Designing a nanobody against a Bacteroidales DUF3791 protein

An aspartate on a loop between helices stands out at this site, its negative charge flanked by a leucine and an isoleucine. It belongs to the target, a DUF3791 domain-containing protein from Bacteroidales, of which the sequence here may be one domain. The binder is a nanobody of 126 residues. All structures and outcomes below are computed, and none has been checked by experiment.

Target sequence: MSVQRKPDMQHLPPDIDRILLGGRIGIIANAIAGKLDIDSVRALELFYESETCKHLHDKTTGLYLFGDLYIAEEFLQELQKRQ

Starting nanobody: QVQLQESGGGLVMTGGSLRLSCAVSGRIFEVKAAAWFRQAPGKEREFVSGMLLIVGVTYSADSVKDRFTISRDKTKNTVYLQMNSLKPEDTAVYYCAASKELSFKYLRNAGSIDYWGQGTQVTVSS

Predicted starting complex, target first:
């Protein structure tokens, strides 16, 4: 029986990547909810539809390497640019 | 500078309906949220209903949430308050309010409001 090393987060299978990122999205949505003072479910819906969320899932942007509060702020700045 | 102009107030019987309008002009991009407040004689100005304009999320005080609906017409830069099933307790001067902050935390607090309208009287008679 070989020694099981910890998974390399950068090379995790795609399914597990999405599960781990889903947990982060929940944290990001809660931060957004606090900033806007709205329900977390509503904040999650808003974030899910955003360009910030798309960039978070696109590893070539590098956004996933930043902290959850930073990503929440990126979303809030995206909203400020909408008319 | 942002200007707010209310209209639509008046006298209405208990159980009736009324729609208030608030026309927003000037530097309209500064306005991130809008709300209605009201003030009855001898009482503090209180939050009624509000909207985070960019995302369209609304929030209304518990006393009115089943009867009053805030809405907007983006093409006319106008915010509305539809008031149904009116009660004598709803008698007040109604004020349009606008905030530069995109948050209900600030929008619900009269002291945090950046711009106020002049107010329109609503009187509900029995």
């Amino acid at each position: 029986m070989s020694v099981q090393r910890k998974p390399d987060m950068q090379h995790l299978p795609p399914d597990i990547d999405r599960i781990l990122l889903g947990g982060r999205i929940g944290i990001i949505a809660n931060a957004i909810a606090g900033k806007l003072d709205i329900d977390s479910v509503r904040a999650l819906e808003l974030f899910y539809e955003s360009e910030t969320c798309k960039h978070l899932h696109d590893k070539t942007t590098g956004l996933y390497l930043f902290g959850d509060l930073y990503i929440a702020e990126e979303f809030l700045q995206e909203l400020q640019k909408r008319q | 500078q942002v200007q707010l102009q209310e209209s639509g107030g008046g006298l209405v019987m208990t159980g009736g309906s009324l729609r208030l309008s608030c026309a927003v002009s000037g530097r309209i991009f500064e306005v991130k949220a809008a709300a209605w407040f009201r003030q009855a004689p001898g009482k503090e100005r209180e939050f009624v209903s509000g909207m985070l304009l960019i995302v369209g999320v609304t929030y209304s005080a518990d006393s009115v949430k089943d009867r009053f609906t805030i809405s907007r017409d983006k093409t006319k830069n106008t915010v509305y308050l539809q008031m149904n099933s009116l009660k004598p307790e709803d008698t007040a001067v109604y004020y349009c309010a606008a905030s530069k902050e995109l948050s209900f935390k600030y929008l619900r607090n009269a002291g945090s409001i950046d711009y106020w309208g002049q107010g329109t009287q609503v009187t509900v008679s029995s």

Numbering runs sequentially along each chain, with no antibody scheme. At the start, the binder's CDR3 lies along target Lys35, Leu36, Asp37 and Ile38, its CDR2 meets target Arg42, Leu46, Leu79 and Arg82, and its CDR1 reaches target Gln83. Every change is made in the binder, and each variant is built on and compared with the current lead, initially this starting design.

What does L102S+K105R do to CDR3? Leu102 packs against target Leu36 and Leu79, while Lys105 rests on target Asp37 and hydrogen-bonds to it through its backbone. The calculation strongly disfavors the variant and finds no reliable pose. Arginine keeps the charge, so the likelier cause is the loss of a greasy side chain between two target leucines.

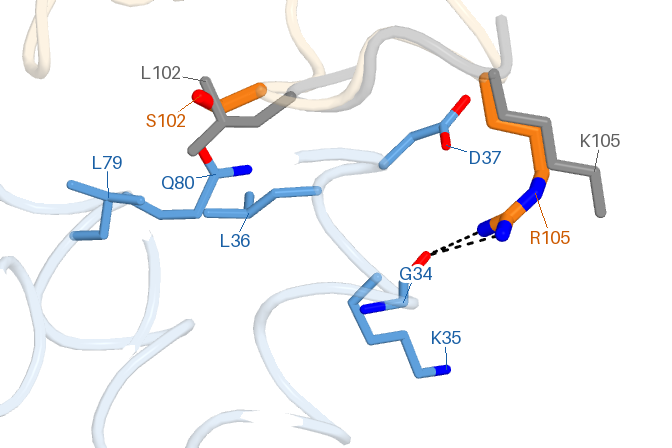
L102S+K105R near target Leu36, Asp37 and Leu79, with old side chains gray, new ones orange and target residues blue. Throughout, dashed lines are the polar contacts of just the one model drawn; some don't hold up in repeat predictions, and the text doesn't count them.

How does V57D+K100L fare? Val57 in CDR2 leans on target Arg42, and Lys100 in CDR3 has no lasting contact. The variant comes out ahead in the prediction and becomes the current lead. Asp57 keeps the packing and adds a salt bridge to Arg42, and binder Ile54 now reaches target Leu79. Leu100 stays off the target, so the charge pair is the probable reason, though it is not tested alone.

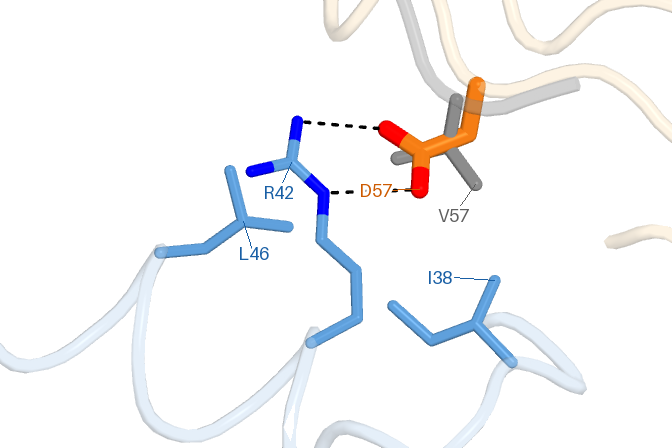
V57D beside target Ile38, Arg42 and Leu46.

What follows from K32M+V55I? Lys32 in CDR1 only grazes target Gln80, and Val55 in CDR2 sits against target Leu46 and Leu79. By the model, this variant is more likely to bind, and both changes are kept. Met32 settles on target Gln83, while Ile55 holds both leucines and makes a backbone hydrogen bond to target Arg42. Fuller nonpolar packing at either position could explain the gain.

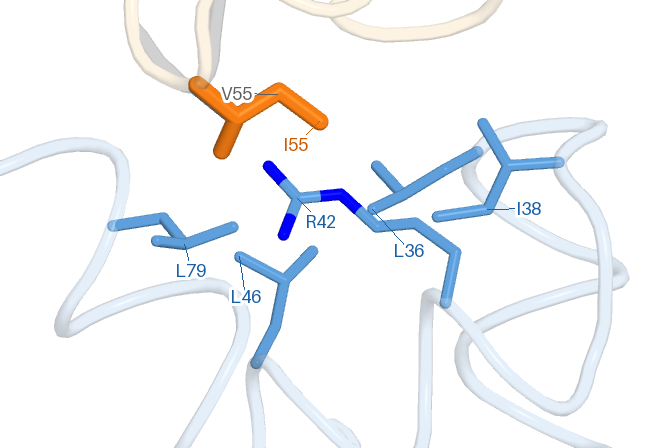
V55I among target Leu36, Ile38, Arg42, Leu46 and Leu79.

How does CDR1 respond to I28T+F29D? Ile28 brushes target Gln83, and the backbone of Phe29 hydrogen-bonds to it. The prediction is about level, so the current lead stays. Thr28 has no steady contact, Asp29 just skims Gln83, and the bond from binder Ile55 to target Arg42 disappears. These contacts apparently count for little.

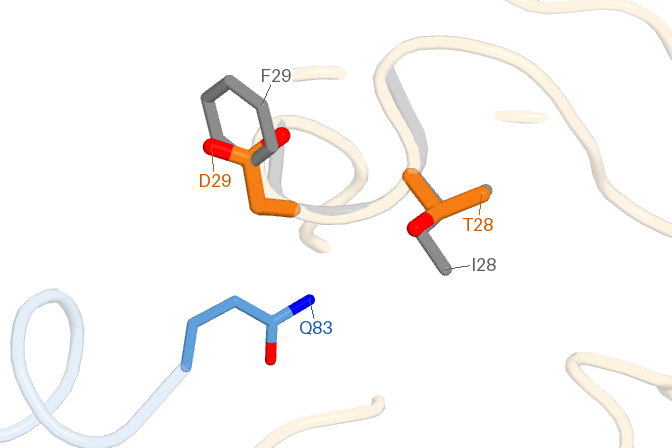
I28T+F29D next to target Gln83.

What happens with F29D+I54A+N109S? Phe29 has its backbone bond to target Gln83, Ile54 in CDR2 packs against target Leu79 and Gln83, and Asn109 in CDR3 has no steady partner. The calculation favors the variant, making it the current lead. Ala54 retains only Leu79, Asp29 grazes Gln83 and Ser109 stays clear. The contacts do not explain the gain, though a smaller residue at 54 may let the loop seat more easily.

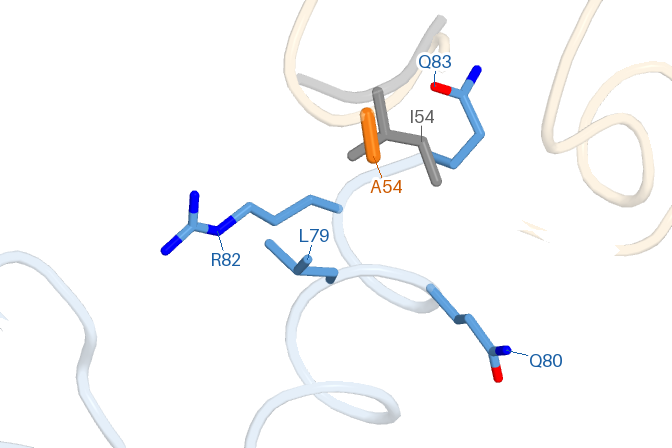
I54A near target Leu79, Gln80, Arg82 and Gln83.

Where does L102D+S103F leave the design? Leu102 spans target Leu36 and Leu79, and Ser103 touches Leu36 while hydrogen-bonding to the backbone of target Lys35. It falls far behind in the prediction, with no dependable pose. A charge against leucines is probably costly, and phenylalanine cannot supply serine's hydroxyl.

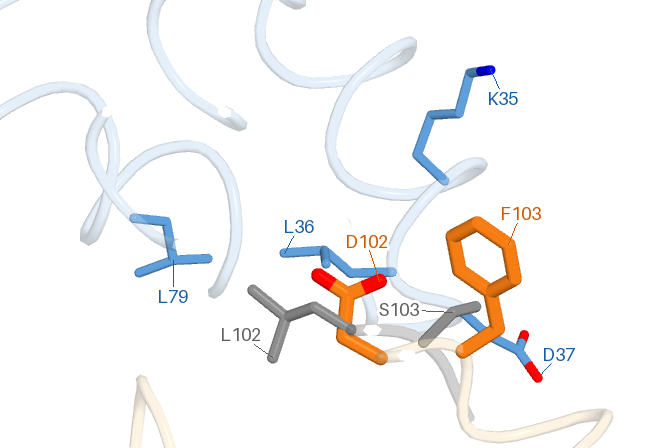
L102D+S103F by target Lys35, Leu36, Asp37 and Leu79.

What is the effect of I55R+S103L? Ile55 covers target Leu46 and Leu79, and Ser103 bonds to the backbone of target Lys35. The model finds binding much less likely and cannot place the binder with confidence. Arginine would bring positive charge to a greasy patch near target Arg42, and leucine would remove the hydroxyl; either could be responsible.

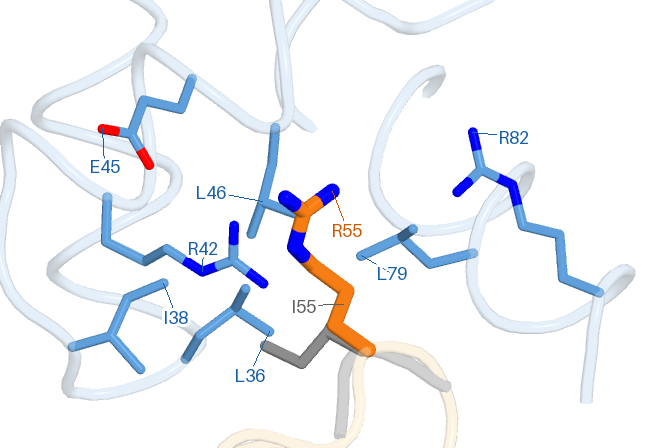
I55R, with the variant laid onto the earlier design's pose, near target Arg42, Leu46 and Leu79.

How do the aromatic rings of A54F+L102W compare? Ala54 and Leu102 both touch target Leu79, and Leu102 also meets target Leu36. This pair is heavily disfavored by the calculation. Trp102 keeps both leucines and adds target Gln80, while Phe54 trades Leu79 for target Gln83. The rings may be too bulky for a close fit, despite the wider reach.

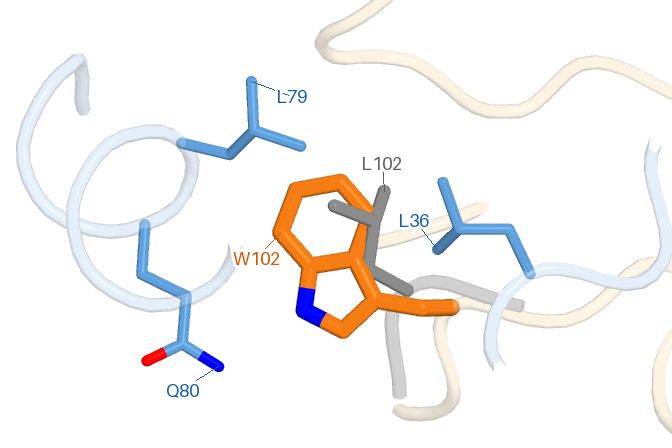
L102W against target Leu36, Leu79 and Gln80.

What does L52Y+I55E do to CDR2? Leu52 lightly brushes target Leu36 and Ile38, and Ile55 rests on target Leu46 and Leu79. The variant comes out far behind in the prediction, and no convincing pose emerges. Glutamate probably suits the leucine patch no better than arginine, and tyrosine may add crowding.

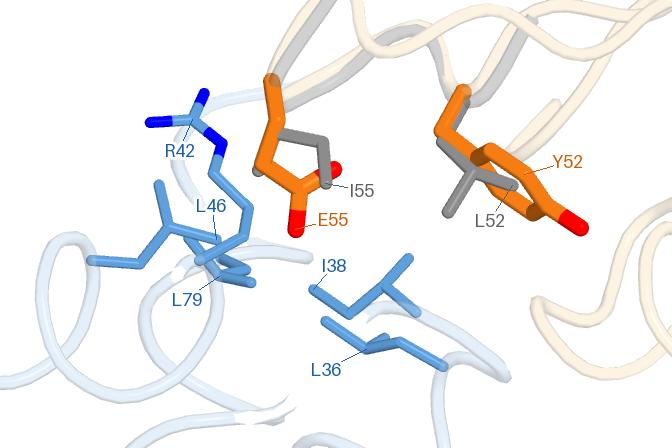
L52Y+I55E, with the variant laid onto the earlier design's pose, near target Leu36, Ile38, Leu46 and Leu79.

What comes of A54W+R108S? Ala54 touches target Leu79, and Arg108 in CDR3 forms a salt bridge with target Asp37. Binding becomes far less likely by the model, which gives no trustworthy pose. Serine cannot pair charges with Asp37 and tryptophan may not fit, but their effects cannot be separated.

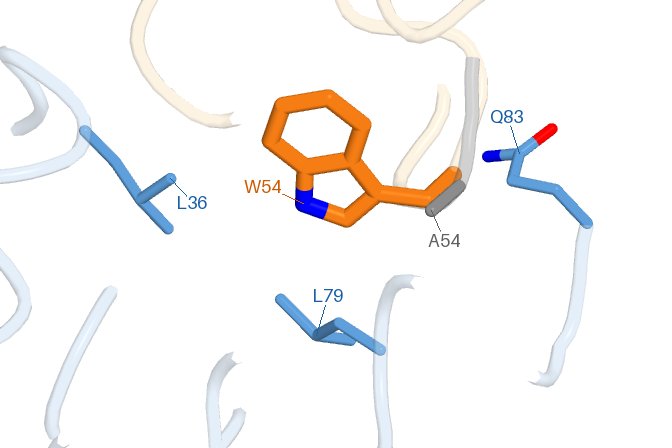
A54W near target Leu36, Leu79 and Gln83.

How does the model treat D57E+S103R? Asp57 pairs with target Arg42, and Ser103 sits against target Lys35 and Leu36. The variant is strongly disfavored, and its placement is uncertain. Glutamate preserves the charge at 57, so suspicion falls more on the long arginine replacing a serine held close to the target backbone.

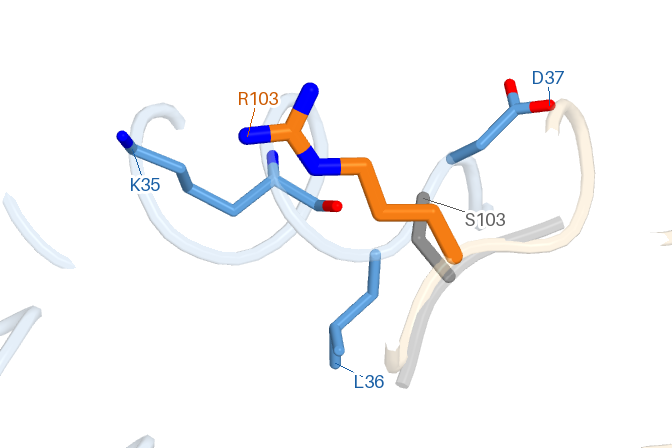
S103R beside target Lys35, Leu36 and Asp37.

And what of D57E+S103D+K105H? Asp57 bridges to target Arg42, Ser103 bonds to target Lys35, and Lys105 lies on target Asp37. The prediction puts it well behind, without a reliable pose. Adding an acid and removing a positive charge near Asp37 could both hurt. Glutamate at 57 is again not judged alone.

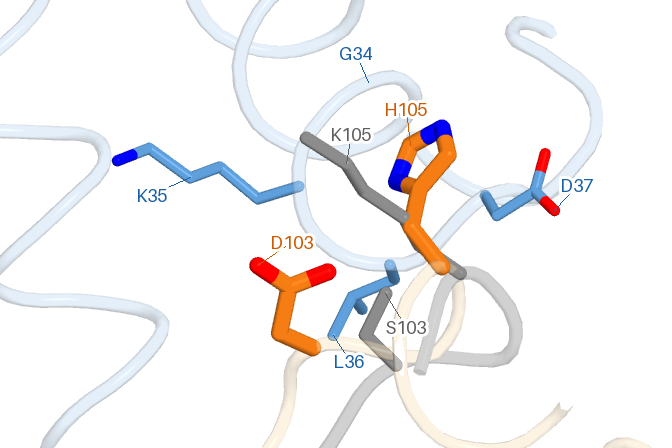
S103D+K105H along target Gly34, Lys35, Leu36 and Asp37.

What does A54Q+K105V bring? Ala54 contacts target Leu79, and Lys105 contacts target Asp37. The calculation disfavors the variant. Val105 still touches Asp37, but Gln54 turns to target Arg82 and binder Met32 loses target Gln83. The longer residue at 54 may shift the neighboring loop, and valine offers Asp37 no opposite charge.

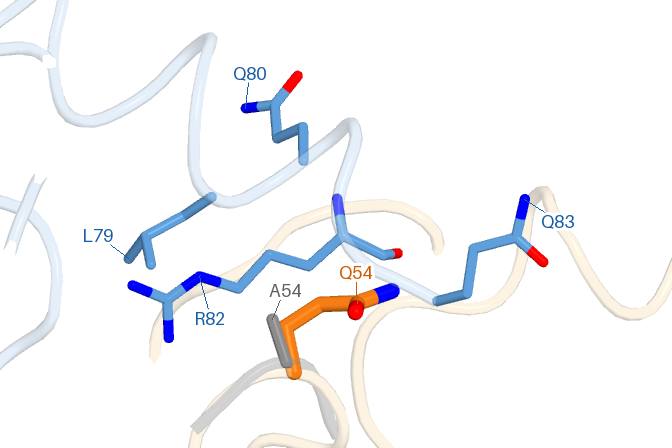
A54Q among target Leu79, Gln80, Arg82 and Gln83.

How does D29L+L52Q+D57G turn out? Asp29 skims target Gln83, Leu52 skims target Leu36 and Ile38, and Asp57 holds the salt bridge to target Arg42. By the model it is much less likely to bind, and no pose is convincing. Glycine removes the strongest of these contacts, a plausible cause, though a polar residue at 52 may contribute.

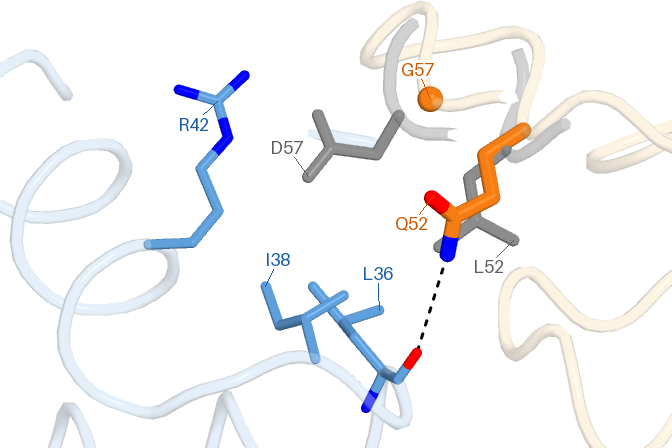
L52Q+D57G near target Leu36, Ile38 and Arg42.

What happens when S103A+K105S shortens two CDR3 side chains? Ser103 bonds to the backbone of target Lys35, and Lys105 packs against target Asp37. The variant comes out behind in the prediction. Ala103 still meets target Leu36 but loses the hydrogen bond, while Ser105 touches Asp37 and bonds to it through its backbone. The setback is milder than with larger residues at 103, suggesting that small size matters as well as the hydroxyl.

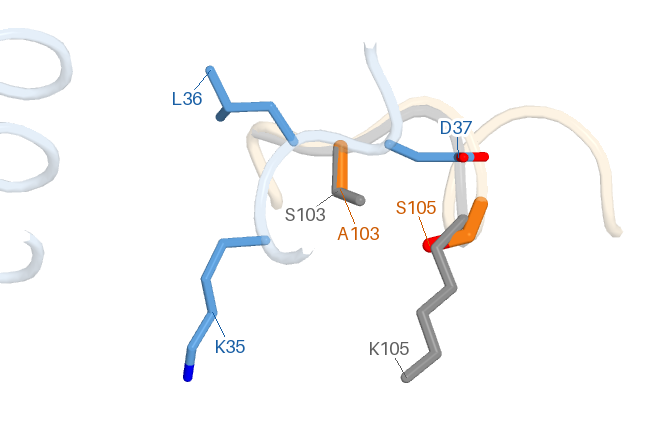
S103A+K105S along target Lys35, Leu36 and Asp37.

Where does L53Y+D57L land? Leu53 in CDR2 packs against target Gln83, and Asp57 pairs with target Arg42. It is disfavored by a wide margin in the calculation. Tyr53 only grazes Gln83, Leu57 touches target Ile38 and Arg42 without a salt bridge, and binder Phe104 loses its packing on target Asp37. Nonpolar contact seems a poor substitute for the charge pair, though tyrosine may share the blame.

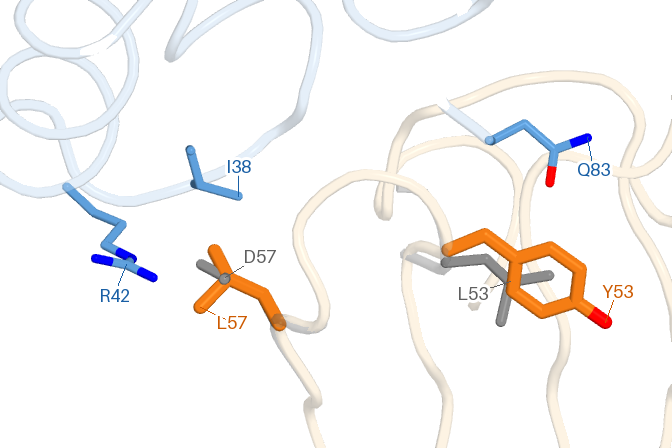
L53Y+D57L with target Ile38, Arg42 and Gln83.

What results from I55R+S103T+R108N? Ile55 sits on target Leu46 and Leu79, Ser103 bonds to target Lys35, and Arg108 pairs with target Asp37. The model rates binding far less likely and offers no firm pose. Charging the leucine patch while removing a salt bridge could be enough, so little is learned about threonine at 103.

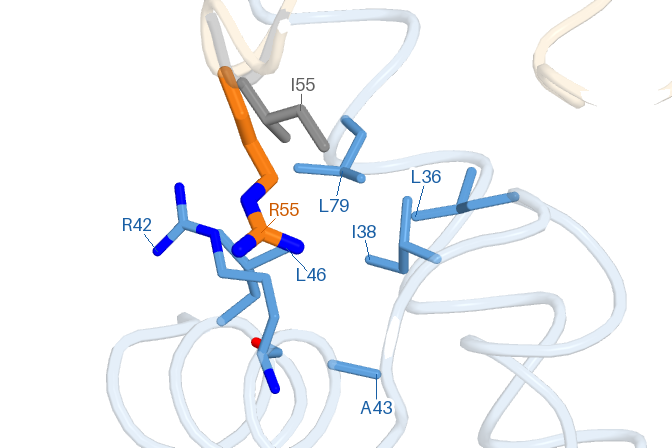
I55R, with the variant laid onto the earlier design's pose, near target Ile38, Arg42, Leu46 and Leu79.

How does the interface take L53A+A54L+L102K? Leu53 touches target Gln83, Ala54 touches target Leu79, and Leu102 covers target Leu36 and Leu79. The variant drops far behind in the prediction. Leu54 spreads over target Leu79, Gln80 and Gln83, and binder Ile55 gains target Ile38, but Ala53 and Lys102 make only glancing contacts. Binder Met32 also loses Gln83, and binder Ser103 its bond to target Lys35. Lysine probably unseats CDR3 from the leucines.

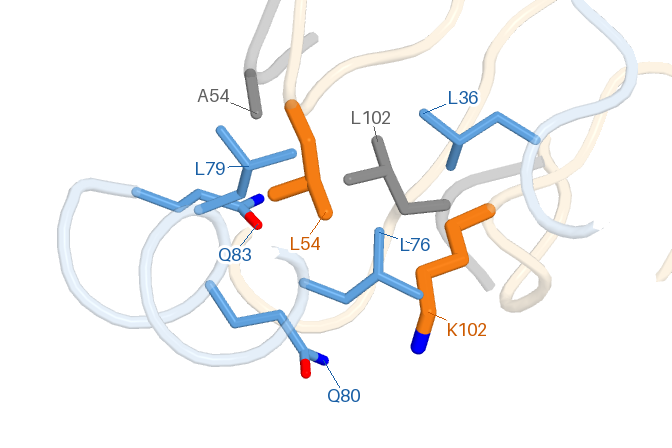
A54L+L102K near target Leu36, Leu79, Gln80 and Gln83.

What does L52F+S103E do? Leu52 brushes target Leu36 and Ile38, and Ser103 bonds to the backbone of target Lys35. The calculation sharply disfavors the pair and yields no secure pose. Glutamate cannot donate serine's hydrogen bond and may be repelled by target Asp37, while phenylalanine could crowd the interface.

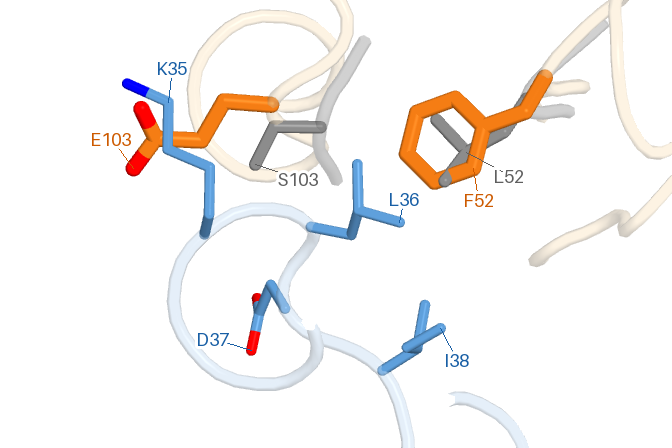
L52F+S103E by target Lys35, Leu36, Asp37 and Ile38.

The best design overall carries F29D+K32M+I54A+V55I+V57D+K100L+N109S. It comes out far ahead of the start in the prediction, with a confidently modelled interface.

Final nanobody: QVQLQESGGGLVMTGGSLRLSCAVSGRIDEVMAAAWFRQAPGKEREFVSGMLLAIGDTYSADSVKDRFTISRDKTKNTVYLQMNSLKPEDTAVYYCAASLELSFKYLRSAGSIDYWGQGTQVTVSS

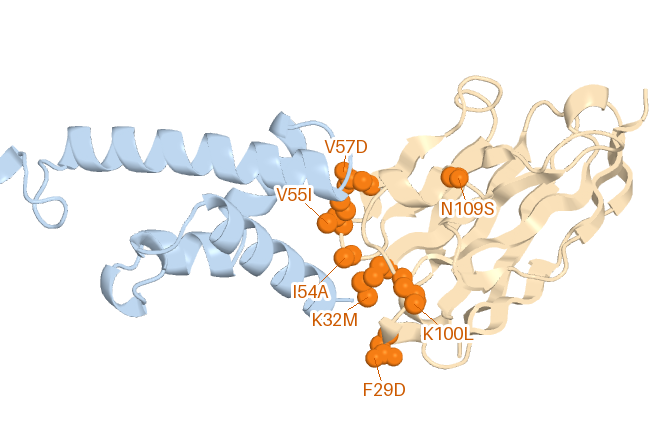
The final complex, with the target pale blue, the binder pale orange and side chains that differ from the start as orange spheres.

The predictions favor a binder that covers the target's leucines with medium-sized aliphatic side chains: Leu102 on target Leu36 and Leu79, and Ile55 on target Leu46 and Leu79. Around that patch they favor matched charges, with binder Asp57 facing target Arg42, and binder Arg108 and Lys105 at target Asp37. Along the target's loop, a small hydrogen-bond donor, binder Ser103, meets the Lys35 backbone, while binder Phe104, never varied, pairs backbones with Leu36 and packs against Asp37 and Ile38. At the rim, the favored design has a small Ala54 against target Leu79, with Met32 and Leu53 resting on target Gln83.

The calculations argue against charge at binder positions 55 and 102, a tiny polar residue or a large ring at 102, bulk at 54 or 103, and giving up either salt bridge. Because changes always came in groups, these preferences are inferred from patterns across variants, and none is established for a single position alone.